# A nanobody against an SmtB homolog

The surface this nanobody covers runs from a helical face across to neighbouring strands of its target, a homolog of the transcriptional repressor SmtB from Euryarchaeota. Every structure and binding effect described here, however plausible, is a computed prediction and not a measurement.

Target sequence: MKIESEGTCEVKCIHEDSVREVKSKMLSEETFQGIASDFKILGDPTRVKILHALSKDELCVCDLAAILGMTDSAISHQLRLLMERNMVKFQKRGKMAYYQLADEHVIQLIRMESEHARECR

Starting nanobody: QVQLVESGGGLVQAGGSLRLSCAASGITDSIFDVGWYRQAPGKERELVAGIVLDDGITYYADSVKGRFTISRDNAKNTVYLQMNSLKPEDTAVYYCAALLDVPYGEFYWGQGTQVTVSS

Predicted structure:
């Protein structure tokens, strides 16, 4: 028996009222594309390491290079990609640019995923 | 605001060279970094090379290291991309983008210049 009198389920049921309600609450396609792009940028271990380091302190390119064992050029490249997705921000102090996570949302994202990853062993 | 105009694209045979120019105008003294991007048909735009203007740090994608060289001429507010040993896979529309010196950054894009490398 179908769940609703107006339902169109055969062996599987779609719950017409729930489907309608959820559809009305879906994000825009543009927002979904933005979310997917953010996760694509985060799907790189080097960029995750940079974000993790920045969750601990404001750091310049030289600091990040030393921490990760990479060249200044390689770090600068990654930081530019992160800037494009608003994952980091920077401020010049004299001749050096210091980077930090863009906002509290990015900080929480890195923290939550770190906890999740540890639980999965 | 900042405006960027790319030039120097064209058709070249594999193994050849091209030099792209990115001329900046407007409020240019606020530019922190200039990057070159490229986009081939049906592919996502990718960062190819860039230069941090204050300290001169240059950076390159692995696919172009040793073949492409980025440089600047402060007197002309122009950044150059010298592309040597070109391959058919370098065929794309090339864009320059300026990143402004503000906390969250602000990107300004040129309209692009076509580079076509024939085999």
């Amino acid at each position: 028996m179908k769940i609703e009198s107006e339902g169109t389920c055969e062996v599987k049921c779609i719950h017409e009222d729930s489907v309608r309600e959820v559809k009305s609450k879906m994000l825009s396609e543009e927002t979904f594309q933005g979310i997917a792009s953010d996760f694509k940028i985060l799907g790189d271990p080097t960029r995750v390491k940079i974000l993790h380091a920045l969750s601990k302190d404001e750091l310049c390119v030289c600091d990040l290079a030393a921490i990760l064992g990479m060249t200044d050029s390689a770090i600068s490249h990654q930081l530019r990609l992160l800037m494009e997705r608003n994952m980091v921000k920077f401020q010049k102090r004299g001749k050096m640019a210091y980077y930090q996570l863009a906002d509290e949302h990015v900080i929480q994202l890195i923290r939550m995923e770190s906890e999740h990853a540890r639980e999965c062993r | 605001q900042v405006q960027l105009v790319e030039s120097g694209g064209g058709l070249v045979q594999a193994g050849g060279s091209l030099r792209l120019s990115c001329a900046a105008s407007g409020i240019t003294d606020s530019i922190f970094d200039v990057g070159w991007y490229r986009q081939a048909p049906g592919k996502e735009r990718e960062l190819v090379a860039g230069i941090v203007l204050d300290d001169g740090i240059t950076y390159y994608a692995d696919s172009v290291k040793g073949r492409f060289t980025i440089s600047r001429d402060n007197a002309k507010n122009t950044v150059y991309l010298q592309m040597n040993s070109l391959k058919p896979e370098d065929t794309a529309v090339y864009y320059c983008a300026a990143l402004l010196d503000v906390p969250y950054g602000e990107f300004y894009w040129g309209q692009g210049t076509q580079v076509t490398v024939s085999s």

Numbering is sequential along each chain and follows no antibody scheme. The helical part of the site includes target Ser73, Ser76, His77, Arg80, Met83 and Glu84, while the strands contribute Lys89 through Lys92. Each round mutates the binder and compares it with the baseline, the best design so far.

## Round 1: Val34→Pro/Asp54→Asn

Claim: the Val34→Pro/Asp54→Asn variant binds better than the baseline. Agree or disagree?

Prediction: Disagree; it binds far worse, and no reliable pose emerges. In CDR2, Asp54 forms a salt bridge with target Lys92 that neutral asparagine cannot reproduce. Val34 in CDR1 only grazes target Arg80, but proline may distort the backbone there. The starting design remains the baseline.

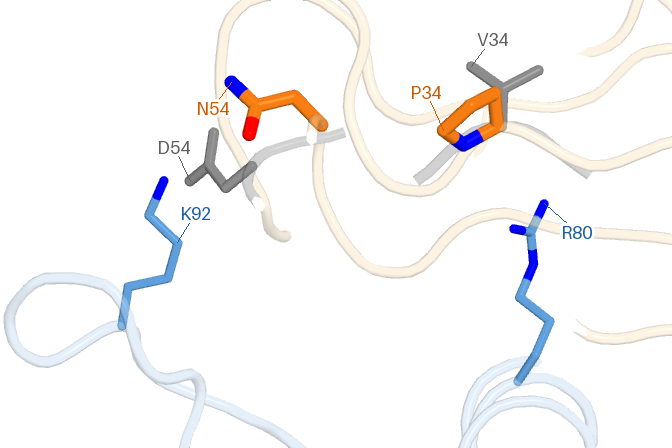
Val34→Pro/Asp54→Asn is overlaid on the baseline pose near target Arg80 and Lys92, with old side chains gray, new ones orange and target residues blue. These views use one predicted model apiece and draw its polar contacts as dashes; only those that persist from model to model count as bonds in the text.

## Round 2: Tyr59→Gln/Ala97→Gln

Does Tyr59→Gln/Ala97→Gln leave the target more firmly bound?

Prediction: No, much less firmly, with no dependable placement. Tyr59 in CDR2 lies against target Ser73, Ser76, His77 and Arg80, and hydrogen-bonds to the arginine. Glutamine probably covers this patch poorly. Binder Ala97 in CDR3 bonds to target Arg80 through its backbone, where a longer side chain might intrude. Neither mutation is kept.

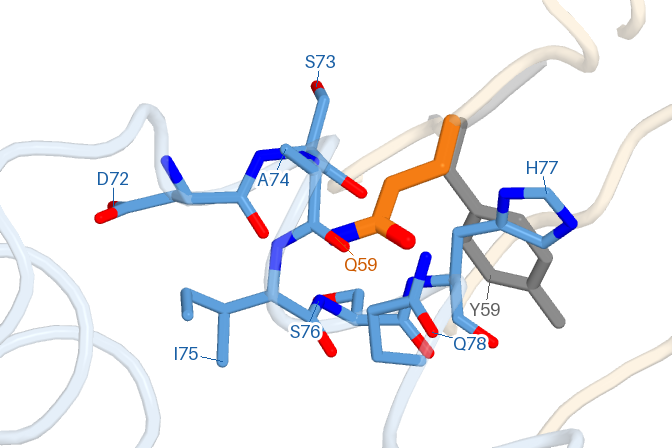
Tyr59→Gln is overlaid on the baseline pose beside target Ser73, Ser76 and His77.

## Round 3: Ile57→His/Leu99→Tyr

Would you expect Ile57→His/Leu99→Tyr to destabilise the complex?

Prediction: Yes, severely, leaving the binder's position uncertain. Ile57 in CDR2 rests on target Asp72, while Leu99 in CDR3 nestles among target Arg80, Met83 and Phe90. Both aliphatic side chains become rigid, more polar rings, and tyrosine may be too bulky for that space. The baseline stands.

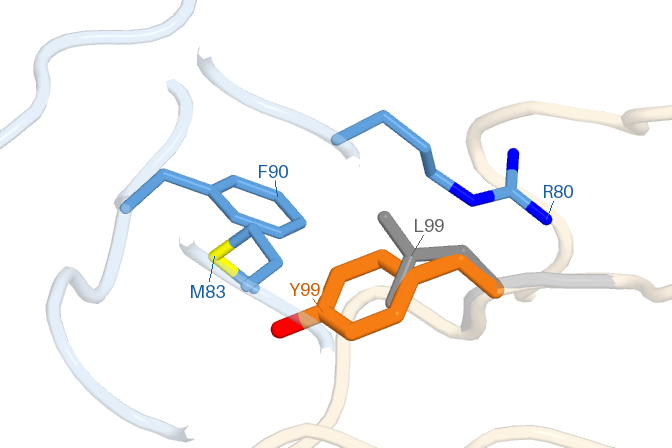
Leu99→Tyr is overlaid on the baseline pose among target Arg80, Met83 and Phe90.

## Round 4: Asp33→Gln/Tyr104→Trp

Can you tell whether Asp33→Gln/Tyr104→Trp damages the interface?

Prediction: Yes, binding suffers greatly, and the pose is unresolved. Glutamine removes the charge that pairs Asp33 in CDR1 with target Arg80. Tyr104 in CDR3 contacts and hydrogen-bonds to target Lys89 and Ala102, an arrangement that a larger ring without the hydroxyl may not preserve. Both mutations are dropped.

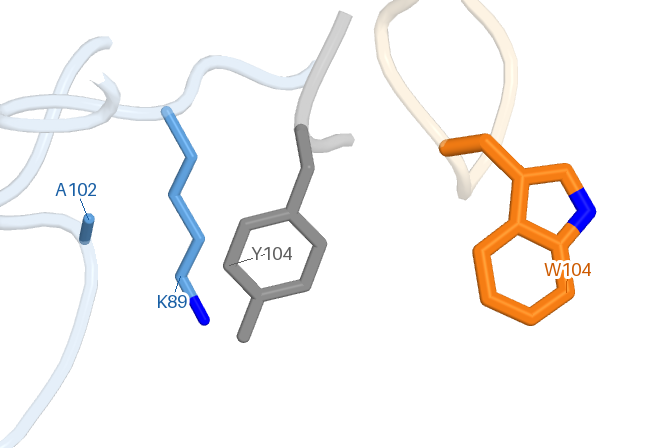
Tyr104→Trp is overlaid on the baseline pose next to target Lys89 and Ala102.

## Round 5: Phe32→Tyr/Leu99→Ile

Claim: Phe32→Tyr/Leu99→Ile makes a better binder. Agree or disagree?

Prediction: Disagree; it is far worse and has no trustworthy pose. Phe32 in CDR1 sits against target Phe90, Lys92 and Ala97, where an added hydroxyl may be unwelcome. Isoleucine branches nearer the backbone than Leu99, possibly spoiling the fit against target Met83 and Phe90. The baseline is unchanged.

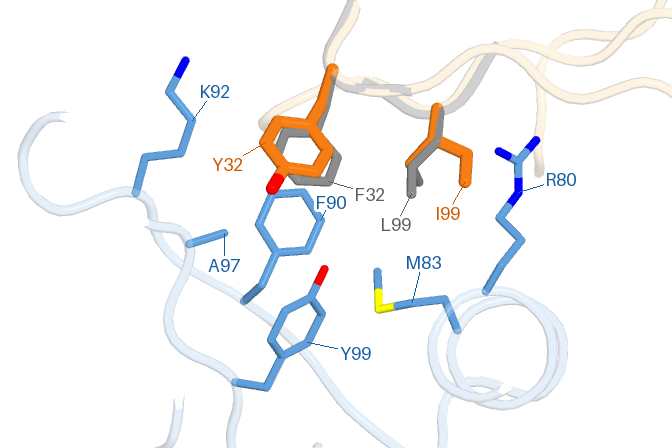
Phe32→Tyr/Leu99→Ile is overlaid on the baseline pose near target Met83, Phe90, Lys92 and Ala97.

## Round 6: Tyr59→Phe/Pro103→Gly

Is the target held more firmly with Tyr59→Phe/Pro103→Gly?

Prediction: Yes, more firmly. Phe59 gives up the hydrogen bond to target Arg80 and the contact with Ser73, but its ring still covers Ser76, His77 and Arg80. Binder Ile57 now reaches target Ser73.

In CDR3, the backbone hydrogen bond to target Phe90 passes from Pro103 to Tyr104, while Gly103 only brushes the strand. Tyr104 trades contact with target Ala102 for Gln91. Binder Leu99 loses contact with target Arg80, and binder Asp101 loses its salt bridge to target Lys92. Glycine's flexibility may let the loop settle better, although the mutations cannot be credited separately. This variant becomes the baseline.

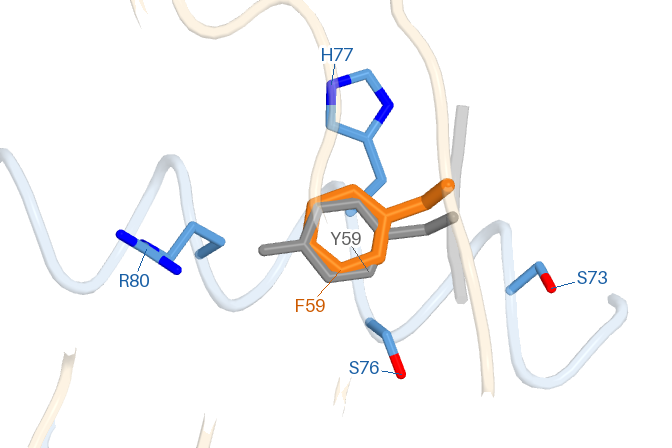
Tyr59→Phe is shown against target Ser73, Ser76, His77 and Arg80.

## Round 7: Phe59→Ala/Leu100→Lys

Would you expect Phe59→Ala/Leu100→Lys to make the complex less stable?

Prediction: Yes, much less stable, with no convincing arrangement. Alanine removes the ring covering target Ser76, His77 and Arg80. Leu100 in CDR3 merely skims target Phe90, but lysine adds positive charge near an already basic surface. Neither change carries forward.

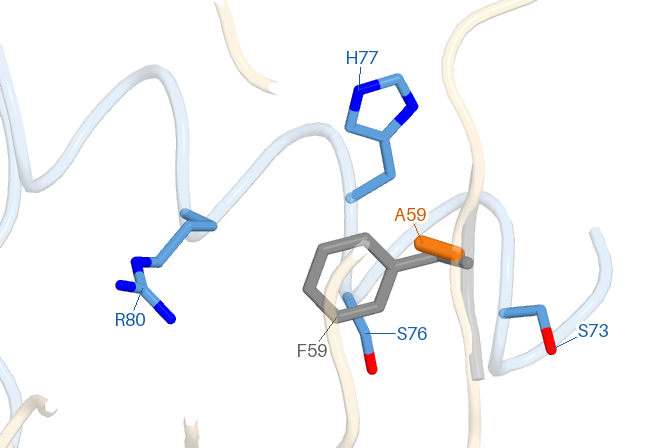
Phe59→Ala is overlaid on the baseline pose beside target Ser76, His77 and Arg80.

## Round 8: Gly35→Tyr/Phe59→Asp

Could you say whether Gly35→Tyr/Phe59→Asp harms the interface?

Prediction: Yes, badly, and the binder has no clear placement. Gly35 in CDR1 lies at the fringe of target Arg80, perhaps without room for tyrosine. Aspartate at binder position 59 could attract that arginine but cannot supply a ring's broad contact with the helix. The baseline holds.

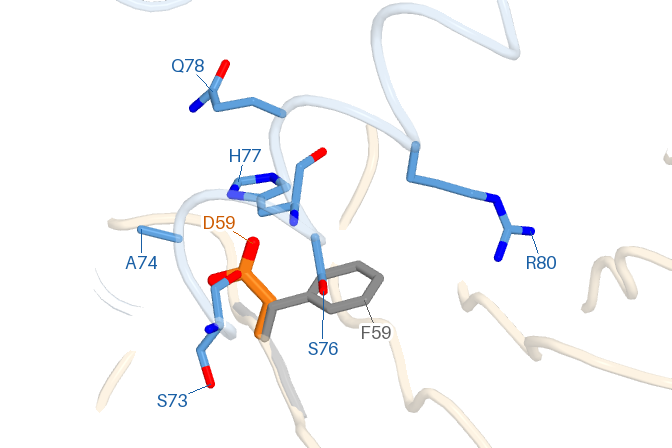
Phe59→Asp is overlaid on the baseline pose near target Ser76, His77 and Arg80.

## Round 9: Asp101→Asn/Tyr104→Gln

Claim: the Asp101→Asn/Tyr104→Gln variant outperforms the baseline. Agree or disagree?

Prediction: Disagree; it binds far worse, without a reliable pose. Asp101 still touches target Lys92, so its charge may matter even without a salt bridge. Glutamine replaces a ring lying against target Lys89 and Gln91, and might unsettle the backbone bond to Phe90. The pair is discarded.

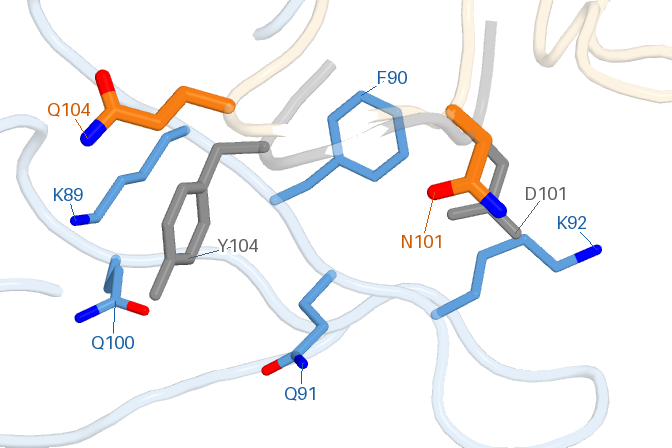
Asp101→Asn/Tyr104→Gln is shown along target Lys89, Phe90, Gln91 and Lys92.

## Round 10: Asp101→Asn/Phe107→Thr

Does Asp101→Asn/Phe107→Thr tighten the hold on the target?

Prediction: No, it loosens it greatly, leaving the pose in doubt. The negative charge beside target Lys92 is again removed. Phe107 in CDR3 spans target Arg80, Met83 and Glu84, an area threonine is probably too small to cover. The shared Asp101→Asn is suspect but not isolated, and the baseline stays.

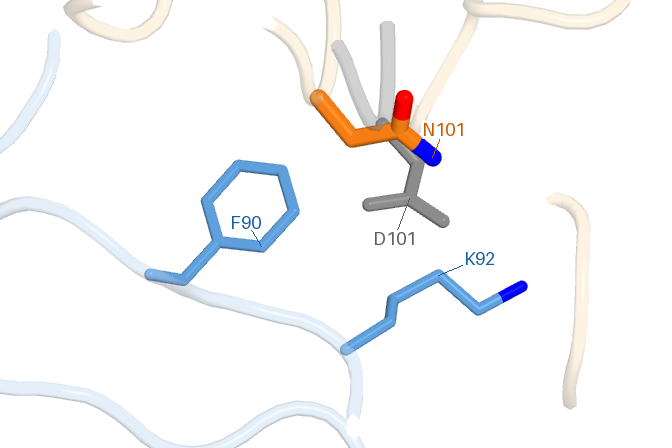
Asp101→Asn is shown beside target Phe90 and Lys92.

## Round 11: Asp101→Tyr/Tyr104→Glu

Should Asp101→Tyr/Tyr104→Glu be expected to destabilise the complex?

Prediction: Yes, sharply, and no dependable pose results. Tyrosine puts neutral bulk where Asp101 meets target Lys92. Glu104 could in principle pair with target Lys89, but any such attraction appears insufficient to offset the other changes. Neither mutation is retained.

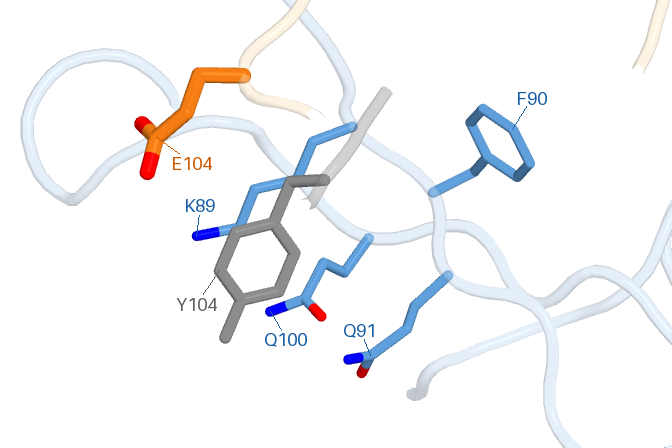
Tyr104→Glu is overlaid on the baseline pose near target Lys89, Phe90 and Gln91.

## Round 12: Thr58→Ser/Phe59→Tyr

Can you tell whether Thr58→Ser/Phe59→Tyr impairs the interface?

Prediction: Yes, binding suffers. Ser58 in CDR2 keeps threonine's backbone hydrogen bond to target Ser73, and Tyr59 regains contact with Ser73 and the bond to Arg80. However, binder Tyr104 loses its backbone bond to target Phe90, which may outweigh those gains. The baseline keeps Thr58 and Phe59.

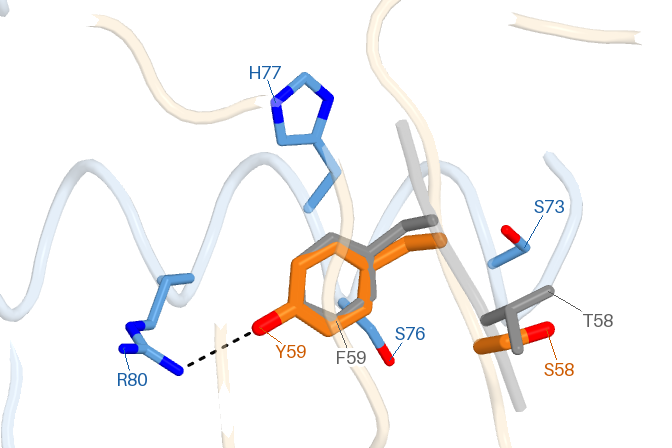
Thr58→Ser/Phe59→Tyr is shown with target Ser73, Ser76, His77 and Arg80.

## Round 13: Phe32→Leu/Tyr104→Ile

Claim: Phe32→Leu/Tyr104→Ile improves on the baseline. Agree or disagree?

Prediction: Disagree; binding is far worse and the placement unreliable. Leucine stays hydrophobic but lacks the flat face Phe32 presents to target Phe90, Lys92 and Ala97. Branched isoleucine may constrain the backbone where Tyr104 bonds to target Phe90. Both mutations are set aside.

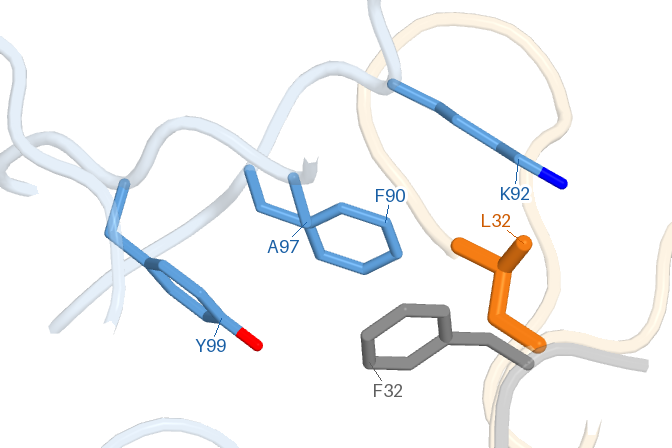
Phe32→Leu is shown among target Phe90, Lys92, Ala97 and Tyr99.

## Round 14: Phe32→Tyr/Gly35→Ala

Would Phe32→Tyr/Gly35→Ala leave the target more securely bound?

Prediction: No, far less securely, with no settled pose. The additions are small: a hydroxyl on the ring facing target Phe90, Lys92 and Ala97, and a methyl near target Arg80. Either site may be tight, though the baseline's contacts do not reveal which. The baseline is retained.

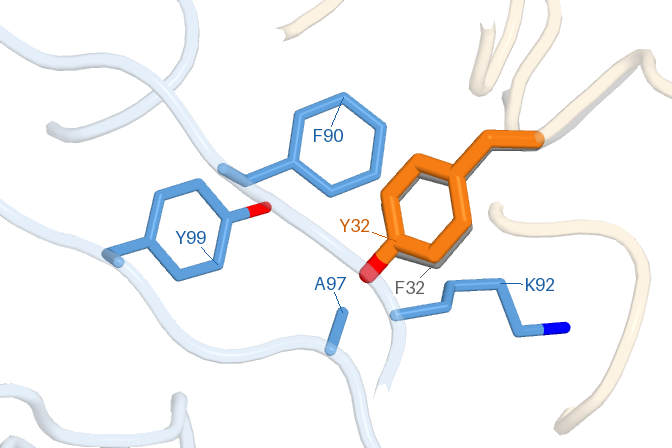
Phe32→Tyr is shown with target Phe90, Lys92, Ala97 and Tyr99.

## Round 15: Ile57→Gly/Phe59→Tyr

Would you expect Ile57→Gly/Phe59→Tyr to weaken the complex?

Prediction: Yes, it is destabilised. Ile57 leans on target Asp72 and Ser73, whereas glycine makes no lasting contact. Tyr59 restores the hydrogen bond to target Arg80, and binder Leu99 touches that arginine again, apparently without compensating. As in Round 12, restoring tyrosine accompanies a decline, though never as the sole mutation. The baseline stands.

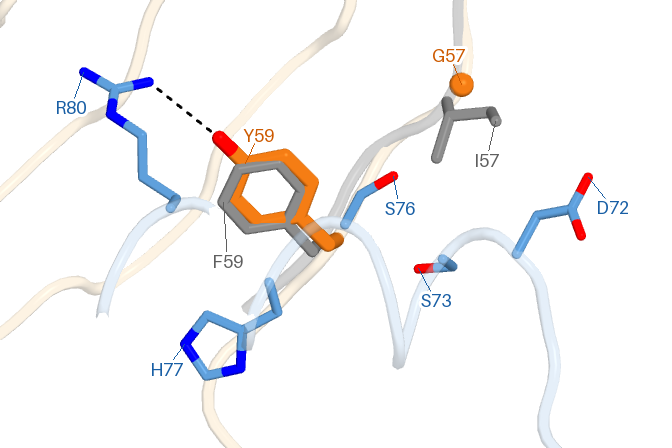
Ile57→Gly/Phe59→Tyr is shown along target Asp72, Ser73, Ser76, His77 and Arg80.

## Round 16: Leu100→Val/Tyr104→Gly

Could you say whether Leu100→Val/Tyr104→Gly damages the interface?

Prediction: No, it benefits binding. Val100, like leucine, only grazes target Phe90. Gly104 gives up the ring's contacts with target Lys89 and Gln91 but keeps the backbone hydrogen bond to Phe90. Contacts alone do not explain the gain; a leaner, more flexible loop may meet the strand with less strain. Both mutations enter the baseline.

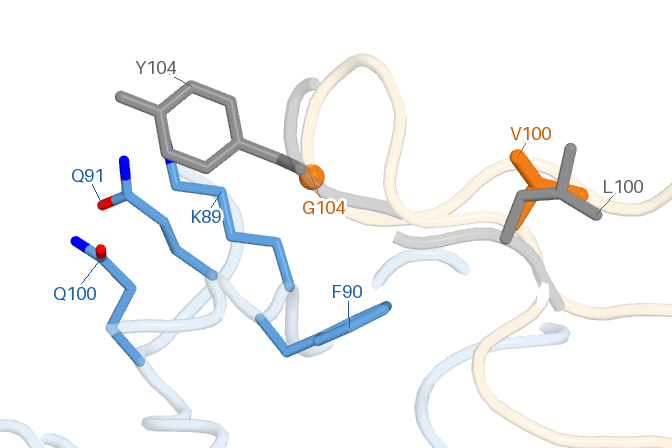
Leu100→Val/Tyr104→Gly is shown beside target Lys89, Phe90 and Gln91.

## Round 17: Asp101→Leu/Gly104→Asn

Claim: the Asp101→Leu/Gly104→Asn variant is the better binder. Agree or disagree?

Prediction: Disagree; it is far worse, and its position is uncertain. Asp101 now touches target Phe90 and Lys92, and leucine might suit the ring but offers nothing to the lysine's charge. Asparagine may restrict the backbone that Gly104 presents to target Phe90. Neither mutation is adopted.

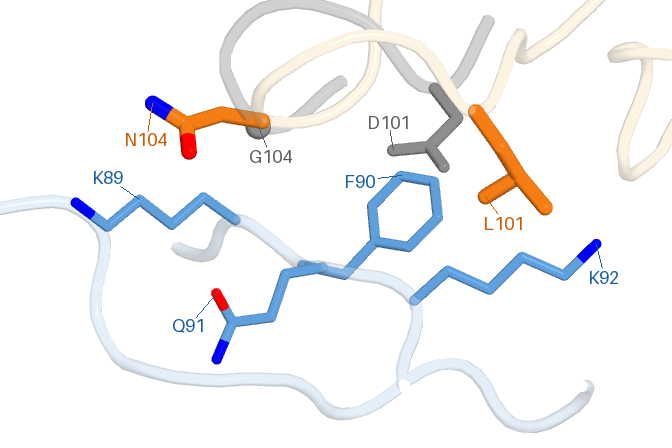
Asp101→Leu/Gly104→Asn is shown along target Lys89, Phe90, Gln91 and Lys92.

## Round 18: Val100→Trp/Gly104→Trp

Does Val100→Trp/Gly104→Trp give a firmer grip on the target?

Prediction: No, a far weaker one. Trp100, despite its size, still only skims target Phe90. Trp104 lies against target Lys89 and Ala102, and binder Asp101 regains its salt bridge to target Lys92, but the backbone bond from position 104 to target Phe90 disappears. The added bulk seems to shift the loop unfavorably. The baseline is kept.

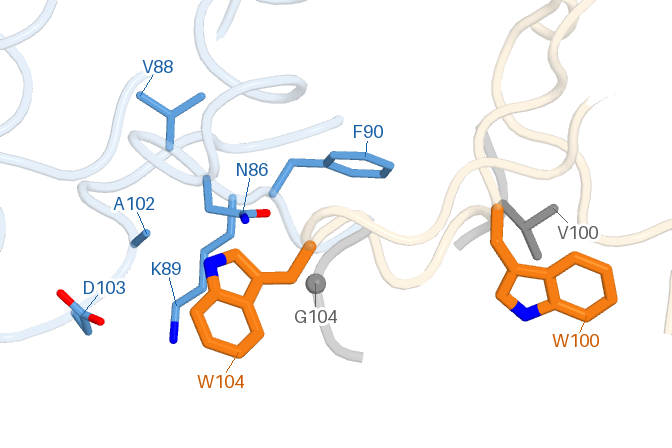
Val100→Trp/Gly104→Trp is shown near target Lys89, Phe90 and Ala102.

## The resulting design

The best design comes from Round 16 and carries Tyr59→Phe/Leu100→Val/Pro103→Gly/Tyr104→Gly. It is predicted to bind far better than the starting nanobody, with moderate confidence in the modelled interface.

Final nanobody: QVQLVESGGGLVQAGGSLRLSCAASGITDSIFDVGWYRQAPGKERELVAGIVLDDGITFYADSVKGRFTISRDNAKNTVYLQMNSLKPEDTAVYYCAALVDVGGGEFYWGQGTQVTVSS

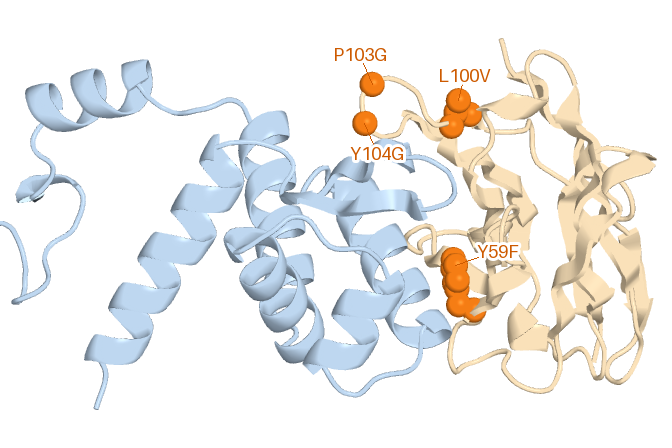
The whole final complex shows the target in pale blue, the binder in pale orange and side chains that differ from the start as orange spheres.

## What this target wants

Because mutations come in pairs, individual preferences remain inferences. On the helix, the predictions favor surrounding target Arg80 with binder Asp33's negative charge, binder Ala97's backbone and the rings of binder Phe59 and Phe107. Binder Ile57 supplies aliphatic contact near target Asp72 and Ser73, and Leu99 fits against target Met83 and Phe90. The unmutated framework also contributes: Tyr37 hydrogen-bonds to target Arg80 and Glu84, Glu44 pairs with target Lys40, and Leu47 meets target Arg80 and Leu81.

Along the strands, the predictions favor binder Phe32 against target Phe90, acidic binder residues 54 and 101 near target Lys92, and a lean CDR3 whose backbone bonds to target Phe90, here with Val100, Gly103 and Gly104. They disfavor neutralising the binder's interface aspartates, replacing its rings at 32, 59 or 107 with smaller side chains, adding a hydroxyl at 32, enlarging Gly35, or loading positions 100 and 104 with tryptophan.